Side-chain changes in an antibody Fv against YcgZ

The target was the regulatory protein YcgZ from Enterobacteriaceae.

Target sequence: MLFIQQSPRYFAKANLPTQQETLGEIVTEILKDGRNLSRKSLCAKLLCRLEHATGEEEQKHYNALIGLLFE

Starting Fv, numbered sequentially along each chain: VH: QVQLQQSGPRLVRPSQTLSLTCAISGDSVDNLLYSWSWIRQSPSRGLEWLGRTNYDEDLTNDYAVSVKSRITVNPDTSRNQFTLQLNSVTPEDTALYYCARASRVRLPGYPPGFAYWGQGTLVTVSS VL: QSALTQPASVSGSPGQSITISCTGTSSDVGDYNYINWYQQHPDKAPKVLLYEVSKRPSGVSSRFSGSKSGNTASLTISGLQAEDQADYHCSSYEGRFRSVFGGGTKLTVL

Backbone model:
């Protein structure tokens, strides 16, 4: 039963969107909100999602995207 | 080197507004990767986080429930500072007030937690 | 009113180990890894000792370690030294964006 500890992480990771899918969703949200599309507005949306994230893999996903915006 | 320098009055009368300023050097208040907080400390309640500003339209201000109806935290990019306004103060608001910066991300090069603090301002609320 | 509960004081002798607890709920301690620890000497601002439960910033001695079990985070100080005499605060988040501190623990080195 040692492998039960790995199932939650694998399961949660398997449900994550790709980086491209997440960025596409955020761009769509910004444009629907009538805001300027910029590194700043993308970062603000990603920070909001990061602060709502409860799982470790979801948090890593959003942190990695923020890192791309600021290298 | 990031430095937070506080200013403001040390004595405030009950029912008045407590106003404090935190001037930032070595960083910008509009840096989205940080939050800019006010924290106070008293012997009876210890450290109390009061609120923050992030200088963005979606996440600019969050306030502690205990003060939410009376507090405003405002960034000022032209002076590179942020302010605390606490309305309708009582003697219970007597405390040592700090400003502090915290990282919003877990990336290399972003110091964790409240790593930078102002020097503190002891504010007494009394007649 | 602190959302996180710490003992008011702890004491130990030089060379001993001590542990300071920080107890909350699943929503501020149990389900998240946002627990930080701060050391505060008299008349000084708090200093980050540990972040994300157990991680040490550069320059913090390995004598400071952290752990979490259930809704309780713990700071352990091994090899106590006189300069460890200070106040220790835990922190986390309450809800999405609100930081919260424990009531603080005064450590006395006898």
């Amino acid at each position: 039963m040692l492998f039960i500890q790995q199932s939650p992480r694998y399961f949660a990771k398997a449900n994550l969107p790709t980086q491209q899918e997440t960025l596409g969703e955020i761009v769509t949200e910004i444009l629907k909100d009538g805001r300027n599309l910029s590194r700043k507005s993308l970062c603000a949306k990603l920070l909001c999602r990061l602060e709502h994230a409860t799982g470790e893999e979801e948090q890593k996903h959003y942190n990695a995207l923020i890192g791309l915006l600021f290298e | 080197q990031v430095q937070l320098q506080q200013s403001g009055p040390r004595l405030v009368r009950p029912s008045q507004t407590l106003s404090l300023t935190c001037a930032i050097s070595g960083d910008s208040v509009d840096n989205l990767l940080y939050s800019w907080s006010w924290i106070r400390q008293s012997p009876s309640r210890g450290l109390e986080w009061l609120g923050r500003t992030n200088y963005d339209e979606d996440l600019t201000n969050d306030y502690a429930v205990s003060v939410k109806s009376r507090i405003t935290v405002n960034p000022d990019t032209s002076r590179n500072q942020f302010t605390l306004q606490l309305n309708s103060v009582t003697p219970e608001d007597t405390a040592l007030y700090y400003c502090a910066r915290a990282s919003r991300v877990r990336l290399p090069g972003y110091p964790p937690g409240f790593a930078y603090w102002g020097q503190g301002t002891l504010v007494t609320v009394s007649s | 009113q602190s959302a996180l509960t710490q003992p008011a004081s702890v004491s130990g002798s030089p060379g001993q180990s001590i542990t300071i607890s920080c107890t909350g709920t699943s929503s501020d301690v149990g389900d998240y890894n946002y627990i930080n620890w701060y050391q505060q000497h008299p008349d000084k601002a708090p200093k980050v000792l540990l972040y994300e439960v157990s991680k040490r910033p550069s320059g913090v001695s390995s004598r400071f370690s952290g752990s979490k079990s259930g809704n309780t985070a713990s700071l352990t100080i091994s090899g106590l030294q006189a300069e460890d005499q200070a106040d220790y605060h835990c922190s986390s988040y309450e809800g999405r964006f609100r930081s919260v501190f424990g009531g603080g623990t005064k450590l006395t080195v006898l």

All structures and binding outcomes described here were computed, and none was measured.

1. The first variant combined heavy-chain L32V/R52S with light-chain Y34L/F97L. In that order, the old residues had packed against target Lys40 and Cys43, salt-bridged Glu51, hydrogen-bonded Gln59, and covered Glu51 and His52. The prediction was that the target would be held more weakly, so the starting design stayed. Heavy-chain Val32 and light-chain Leu97 only grazed the target and the other two lost contact, probably too many losses at once.

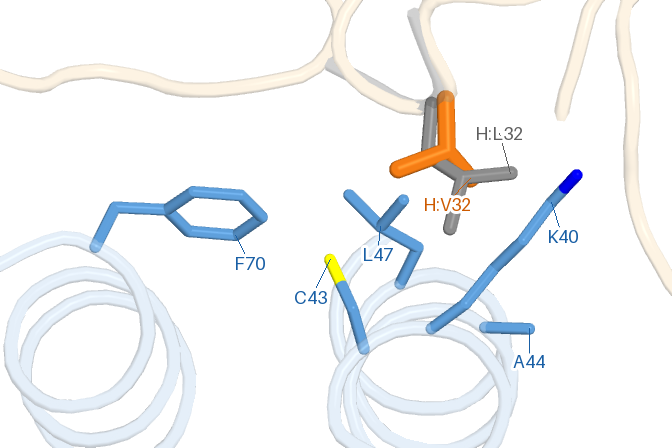
Heavy-chain L32V near target Lys40, Cys43 and Leu47, with the old side chain gray, the new one orange and target residues blue. Each close-up shows one of several predicted models, with close polar atoms joined by dashes; the text follows the consensus of the predictions, so the two can differ.

2. Heavy-chain D56N came with light-chain Y32L/G95D/R96P. Light-chain Tyr32 had rested on target Thr54, and light-chain Arg96 on target His52. Against the running best, the variant ranked about equally for predicted binding and was not kept. Both contacts disappeared, suggesting that neither contributed much.

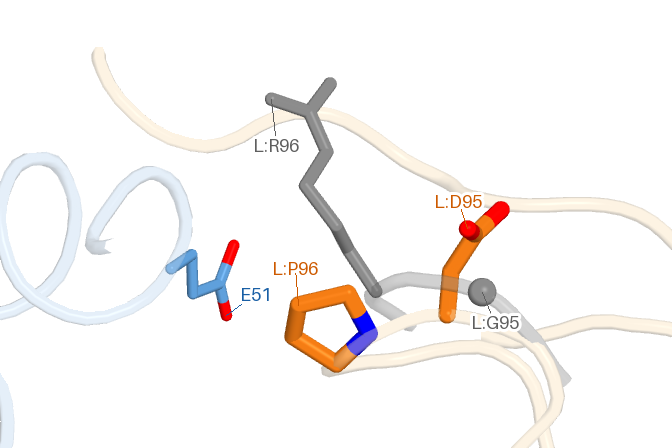
Light-chain G95D/R96P near target Glu51, with the old binder laid onto the new pose.

3. Next came heavy-chain L33K/Y55I/D56E and light-chain D31E. Only heavy-chain Leu33 had made a substantial contact, with target Phe70. The modelled binder held the target less firmly and was dropped. It had no reliable placement, perhaps because charged lysine suited the phenyl ring poorly.

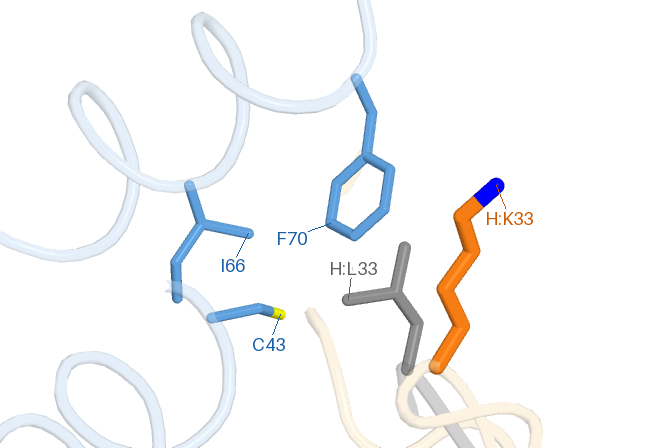
Heavy-chain L33K beside target Cys43, Ile66 and Phe70.

4. Heavy-chain L32F/L33E and light-chain Y32F/R96K altered the leucines lying against target Lys40, Cys43 and Phe70, and the partners of target Thr54 and His52. The complex was predicted to form less readily, and the changes were discarded. No dependable arrangement emerged. A carboxylate facing hydrophobic surface was one plausible cause, and crowding by heavy-chain Phe32 another.

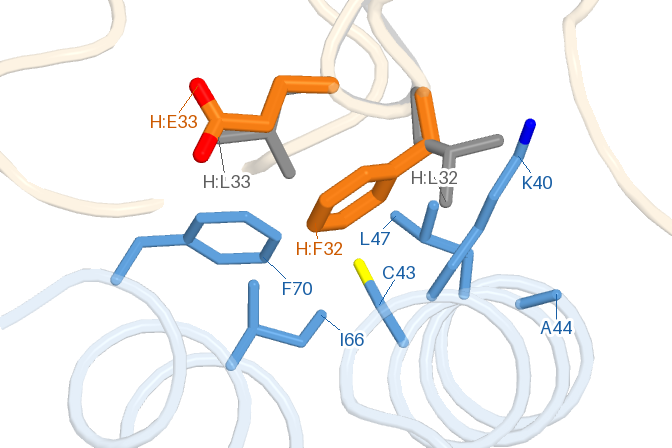
Heavy-chain L32F/L33E laid onto the earlier pose, near target Lys40, Cys43 and Phe70.

5. Heavy-chain E57D/R106S was paired with light-chain D28A/R96Y. Heavy-chain Glu57 had salt-bridged target Arg35, heavy-chain Arg106 had hydrogen-bonded target Gln59 and Asn63, and light-chain Arg96 had leaned on target His52. In the prediction this looked like an improvement, and it became the running best. Heavy-chain Ser106 kept the backbone bond to target Asn63, and light-chain Tyr34 now packed against target Gln59, but the other contacts faded. The contacts did not readily explain the gain.

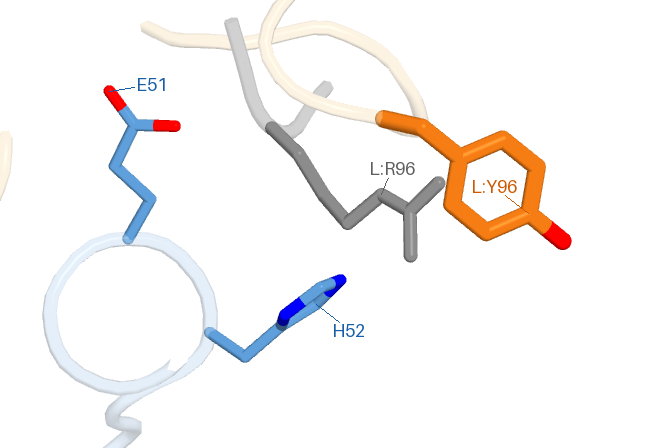
Light-chain R96Y beside target Glu51 and His52.

6. Heavy-chain D57E/S106Y and light-chain Y93R/Y96R included two reversions. Among the old residues, only heavy-chain Ser106 had a firm contact, its backbone bond to target Asn63. If adopted, the changes were expected to weaken the hold, so they were left out. The reverted residues regained target Arg35 and His52, while light-chain Arg93 only brushed target Glu51. Heavy-chain Tyr106 took over packing on target Asn63 from heavy-chain Leu107, and light-chain Tyr34 stopped packing on target Gln59, so the new ring may have disturbed its neighbours.

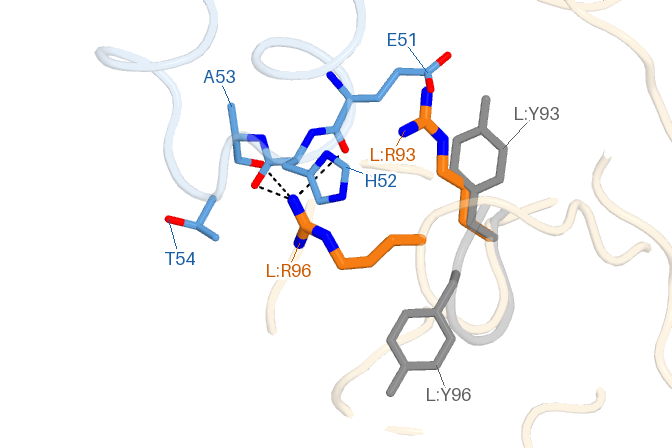
Light-chain Y93R/Y96R near target Glu51 to Thr54, with the old binder laid onto the new pose.

7. This variant carried heavy-chain L33W/D56I/L107M and light-chain Y34M. Heavy-chain Leu33 had contacted target Leu47 and Phe70, heavy-chain Leu107 target Asn63 and Gly67, and light-chain Tyr34 target Gln59. It ranked far below the running best for predicted binding and was dropped. Its placement was uncertain; tryptophan, although hydrophobic, may have been too large for the leucine's site.

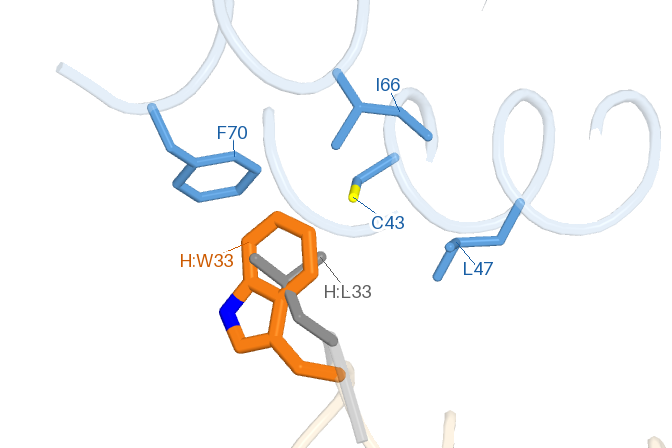
Heavy-chain L33W among target Cys43, Leu47, Ile66 and Phe70.

8. In light-chain G30V/Y34T/Y93R, only Tyr34 had been in steady contact, against target Gln59. With these changes the modelled binder held the target more firmly and became the running best. Light-chain Thr34 gave up that contact, but light-chain Arg93 hydrogen-bonded the backbone of target Glu51 and Ala53. Arginine suits the exposed carbonyls at a helix end, which may explain the gain. It had not made these bonds in variant 6, so its surroundings apparently mattered.

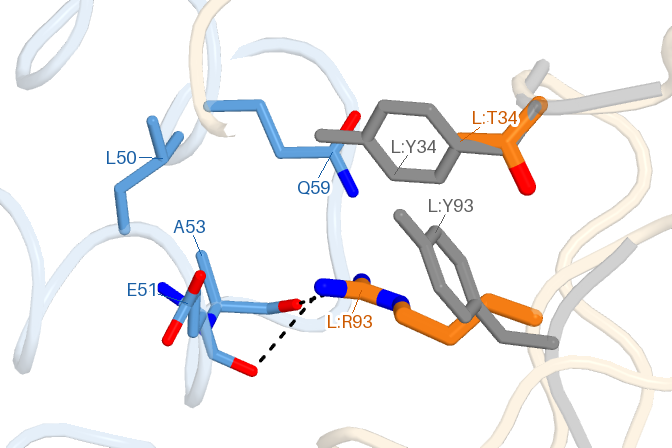
Light-chain Y34T/Y93R near target Leu50, Glu51, Ala53 and Gln59, with the old binder laid onto the new pose.

9. Heavy-chain L32I/D56M/L59Y and light-chain R93K replaced, among others, that arginine and the leucine against target Lys40 and Cys43. The complex was predicted to form about as readily, and the running best stood. Light-chain Lys93 made no lasting contact, while heavy-chain Ile32 packed against target Cys43, Ala44 and Leu47, and heavy-chain Met56 reached target Cys48. Extra hydrophobic packing may have offset the lost hydrogen bonds.

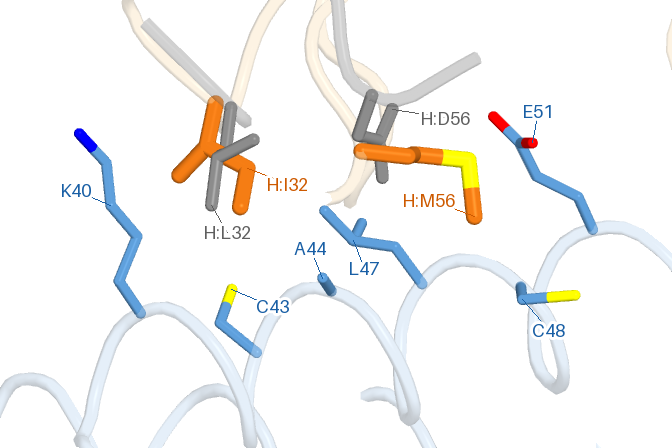
Heavy-chain L32I/D56M near target Cys43, Ala44, Leu47 and Cys48.

10. Heavy-chain L59V and light-chain E94L/G95S/S99W changed residues that had not engaged the target. The computed result looked like a wash and was not carried forward. The replacements also stayed clear, which probably explained it, although heavy-chain Asp57 gained a salt bridge to target Arg35.

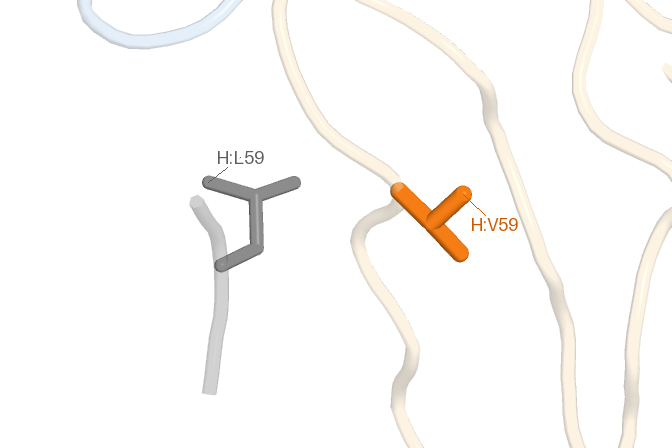
Heavy-chain L59V, with the old binder laid onto the new pose and no target residue near enough to draw.

11. Heavy-chain D56Y/L107Q came with light-chain Y96T/F97Q. Heavy-chain Leu107 had lain across target Asn63, Ile66 and Gly67, and the light-chain aromatics against target His52, with Phe97 also covering target Glu51. The target was predicted to be held more weakly, and the variant was set aside. Heavy-chain Gln107 traded packing for hydrogen bonds to target Asn63, probably a poor exchange on a largely nonpolar helix face. New packing by heavy-chain Tyr56 on target Lys40 and Ala44 evidently did not compensate.

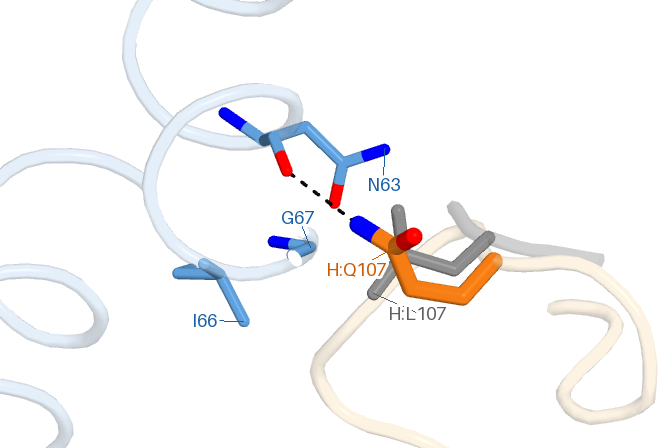
Heavy-chain L107Q beside target Asn63, Ile66 and Gly67.

12. Heavy-chain N54R/A102M/P111I and light-chain V29G all replaced residues without a persistent target contact. The variant ranked higher for predicted binding and became the running best. Heavy-chain Arg54 joined heavy-chain Arg52 and Arg104 in salt-bridging target Glu51, while heavy-chain Leu32, Tyr55 and Asp57 gained packing on target Leu47, Lys40 and Arg35, respectively. The added charge pair was the likeliest cause, though it was never tested alone.

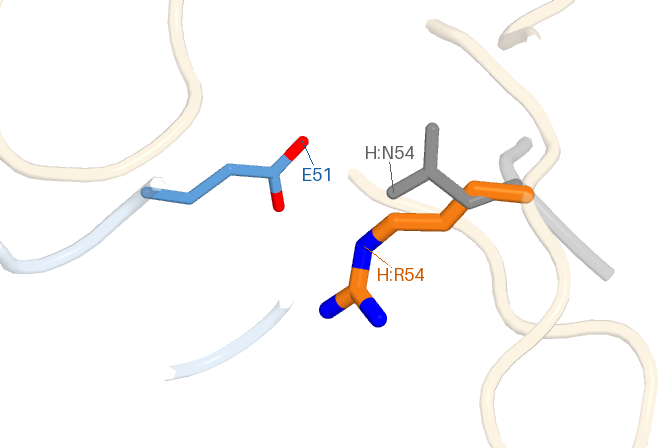
Heavy-chain N54R beside target Glu51.

13. Heavy-chain D57F/R104M/V105A replaced the salt-bridge partners of target Arg35 and Glu51, and the valine against target Ile66. The modelled binder held the target far less firmly and was rejected. Neither heavy-chain Phe57 nor Met104 could pair with a charge, Ala105 on the same chain only skimmed the surface, and nearby packing loosened. Lost charge pairing and hydrophobic bulk probably both hurt, even though heavy-chain Asp58 picked up target Arg35.

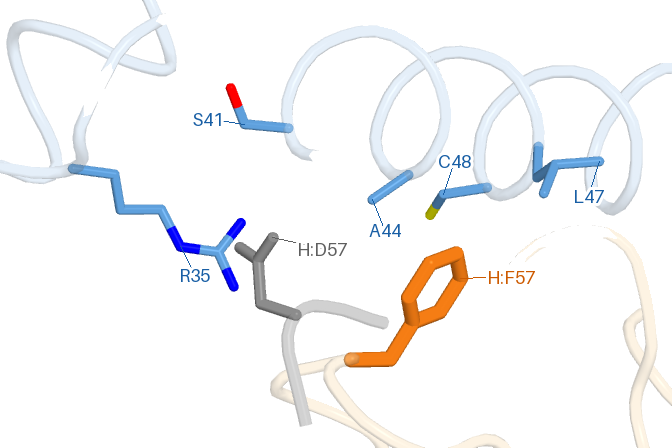
Heavy-chain D57F near target Arg35, Ser41 and Ala44.

14. In heavy-chain Y55E/S106L with light-chain D31L, the old residues had respectively packed on target Lys40 and hydrogen-bonded target Asn63 and Gln59. The complex was predicted to form far less readily, so the running best stayed. Heavy-chain Leu106 kept its backbone bond, but the other two interactions went, the binder shifted, and light-chain Arg93 lost its bonds to target Glu51 and Ala53. The damage thus seemed to spread beyond the changed sites.

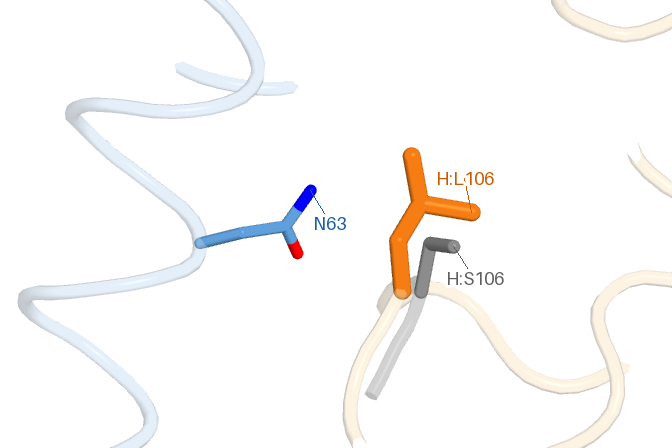
Heavy-chain S106L beside target Asn63.

15. Heavy-chain Y55F/D57E and light-chain I35A/Y96N altered the partners of target Lys40, Arg35 and His52. The prediction looked like a draw, and the variant was not kept. Heavy-chain Glu57 preserved the salt bridge and light-chain Asn96 hydrogen-bonded target His52, perhaps balancing hydrogen bonds lost by light-chain Asp31 and Arg93.

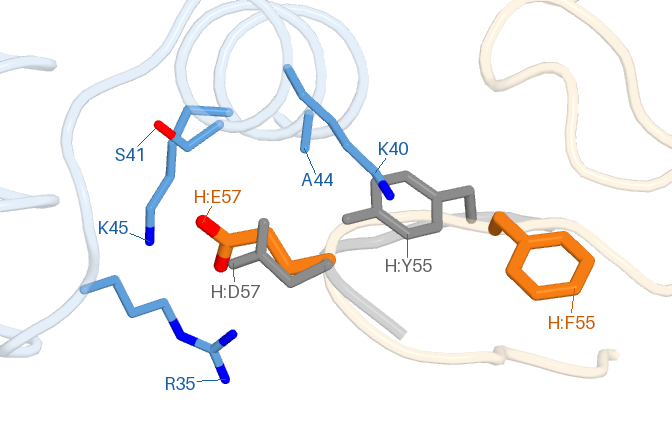
Heavy-chain Y55F/D57E near target Arg35, Lys40 and Ser41.

16. Heavy-chain L33D/D56L accompanied light-chain N33D/R93Q. Heavy-chain Leu33 had touched target Phe70, light-chain Asn33 had lain near target Glu56, and light-chain Arg93 had bonded to the target backbone. The target was expected to be held far more weakly, and the changes were discarded. No trustworthy placement emerged, but aspartates beside a phenyl ring and a glutamate were both plausible liabilities, as was losing the arginine.

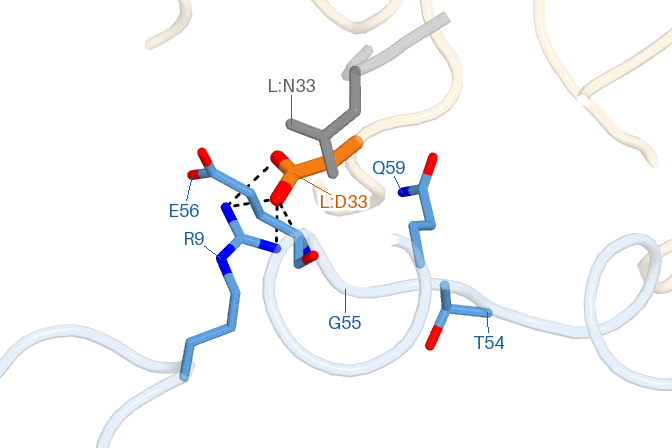
Light-chain N33D near target Gly55, Glu56 and Gln59.

The overall best was variant 12, which had accumulated heavy-chain N54R/E57D/A102M/R106S/P111I and light-chain D28A/V29G/G30V/Y34T/Y93R/R96Y. It ranked far above the start for predicted binding, with moderate confidence in its modelled interface.

Final sequence: VH: QVQLQQSGPRLVRPSQTLSLTCAISGDSVDNLLYSWSWIRQSPSRGLEWLGRTRYDDDLTNDYAVSVKSRITVNPDTSRNQFTLQLNSVTPEDTALYYCARMSRVSLPGYIPGFAYWGQGTLVTVSS VL: QSALTQPASVSGSPGQSITISCTGTSSAGVDYNTINWYQQHPDKAPKVLLYEVSKRPSGVSSRFSGSKSGNTASLTISGLQAEDQADYHCSSREGYFRSVFGGGTKLTVL

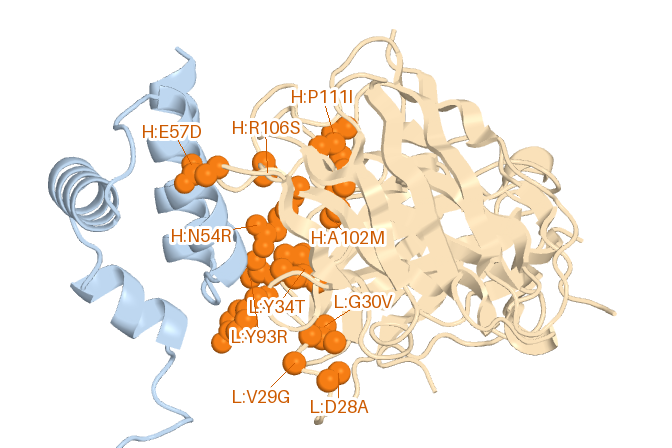
The final complex, with the target pale blue, the binder pale orange and side chains that differ from the start as orange spheres.

The predictions favored arginines at heavy-chain 52, 54 and 104 around target Glu51, and an acidic heavy-chain 57 near target Arg35. They also favored medium-sized aliphatic side chains at heavy-chain 32, 33, 105 and 107, against the helical surface around target Cys43, Leu47, Ile66 and Phe70. Serine sufficed at heavy-chain 106, where the bond to target Asn63 came from the backbone. Light-chain Arg93 suited the target backbone near Glu51, although its bonds appeared replaceable by other contacts.

Because changes always came in groups, the things to avoid remained inferences. The most consistent was charge or great bulk at heavy-chain 33, since every variant replacing that leucine lost a reliable placement. The predictions also disfavored variants that removed an arginine salt bridge to target Glu51, put tyrosine or leucine at heavy-chain 106, or made heavy-chain 107 polar.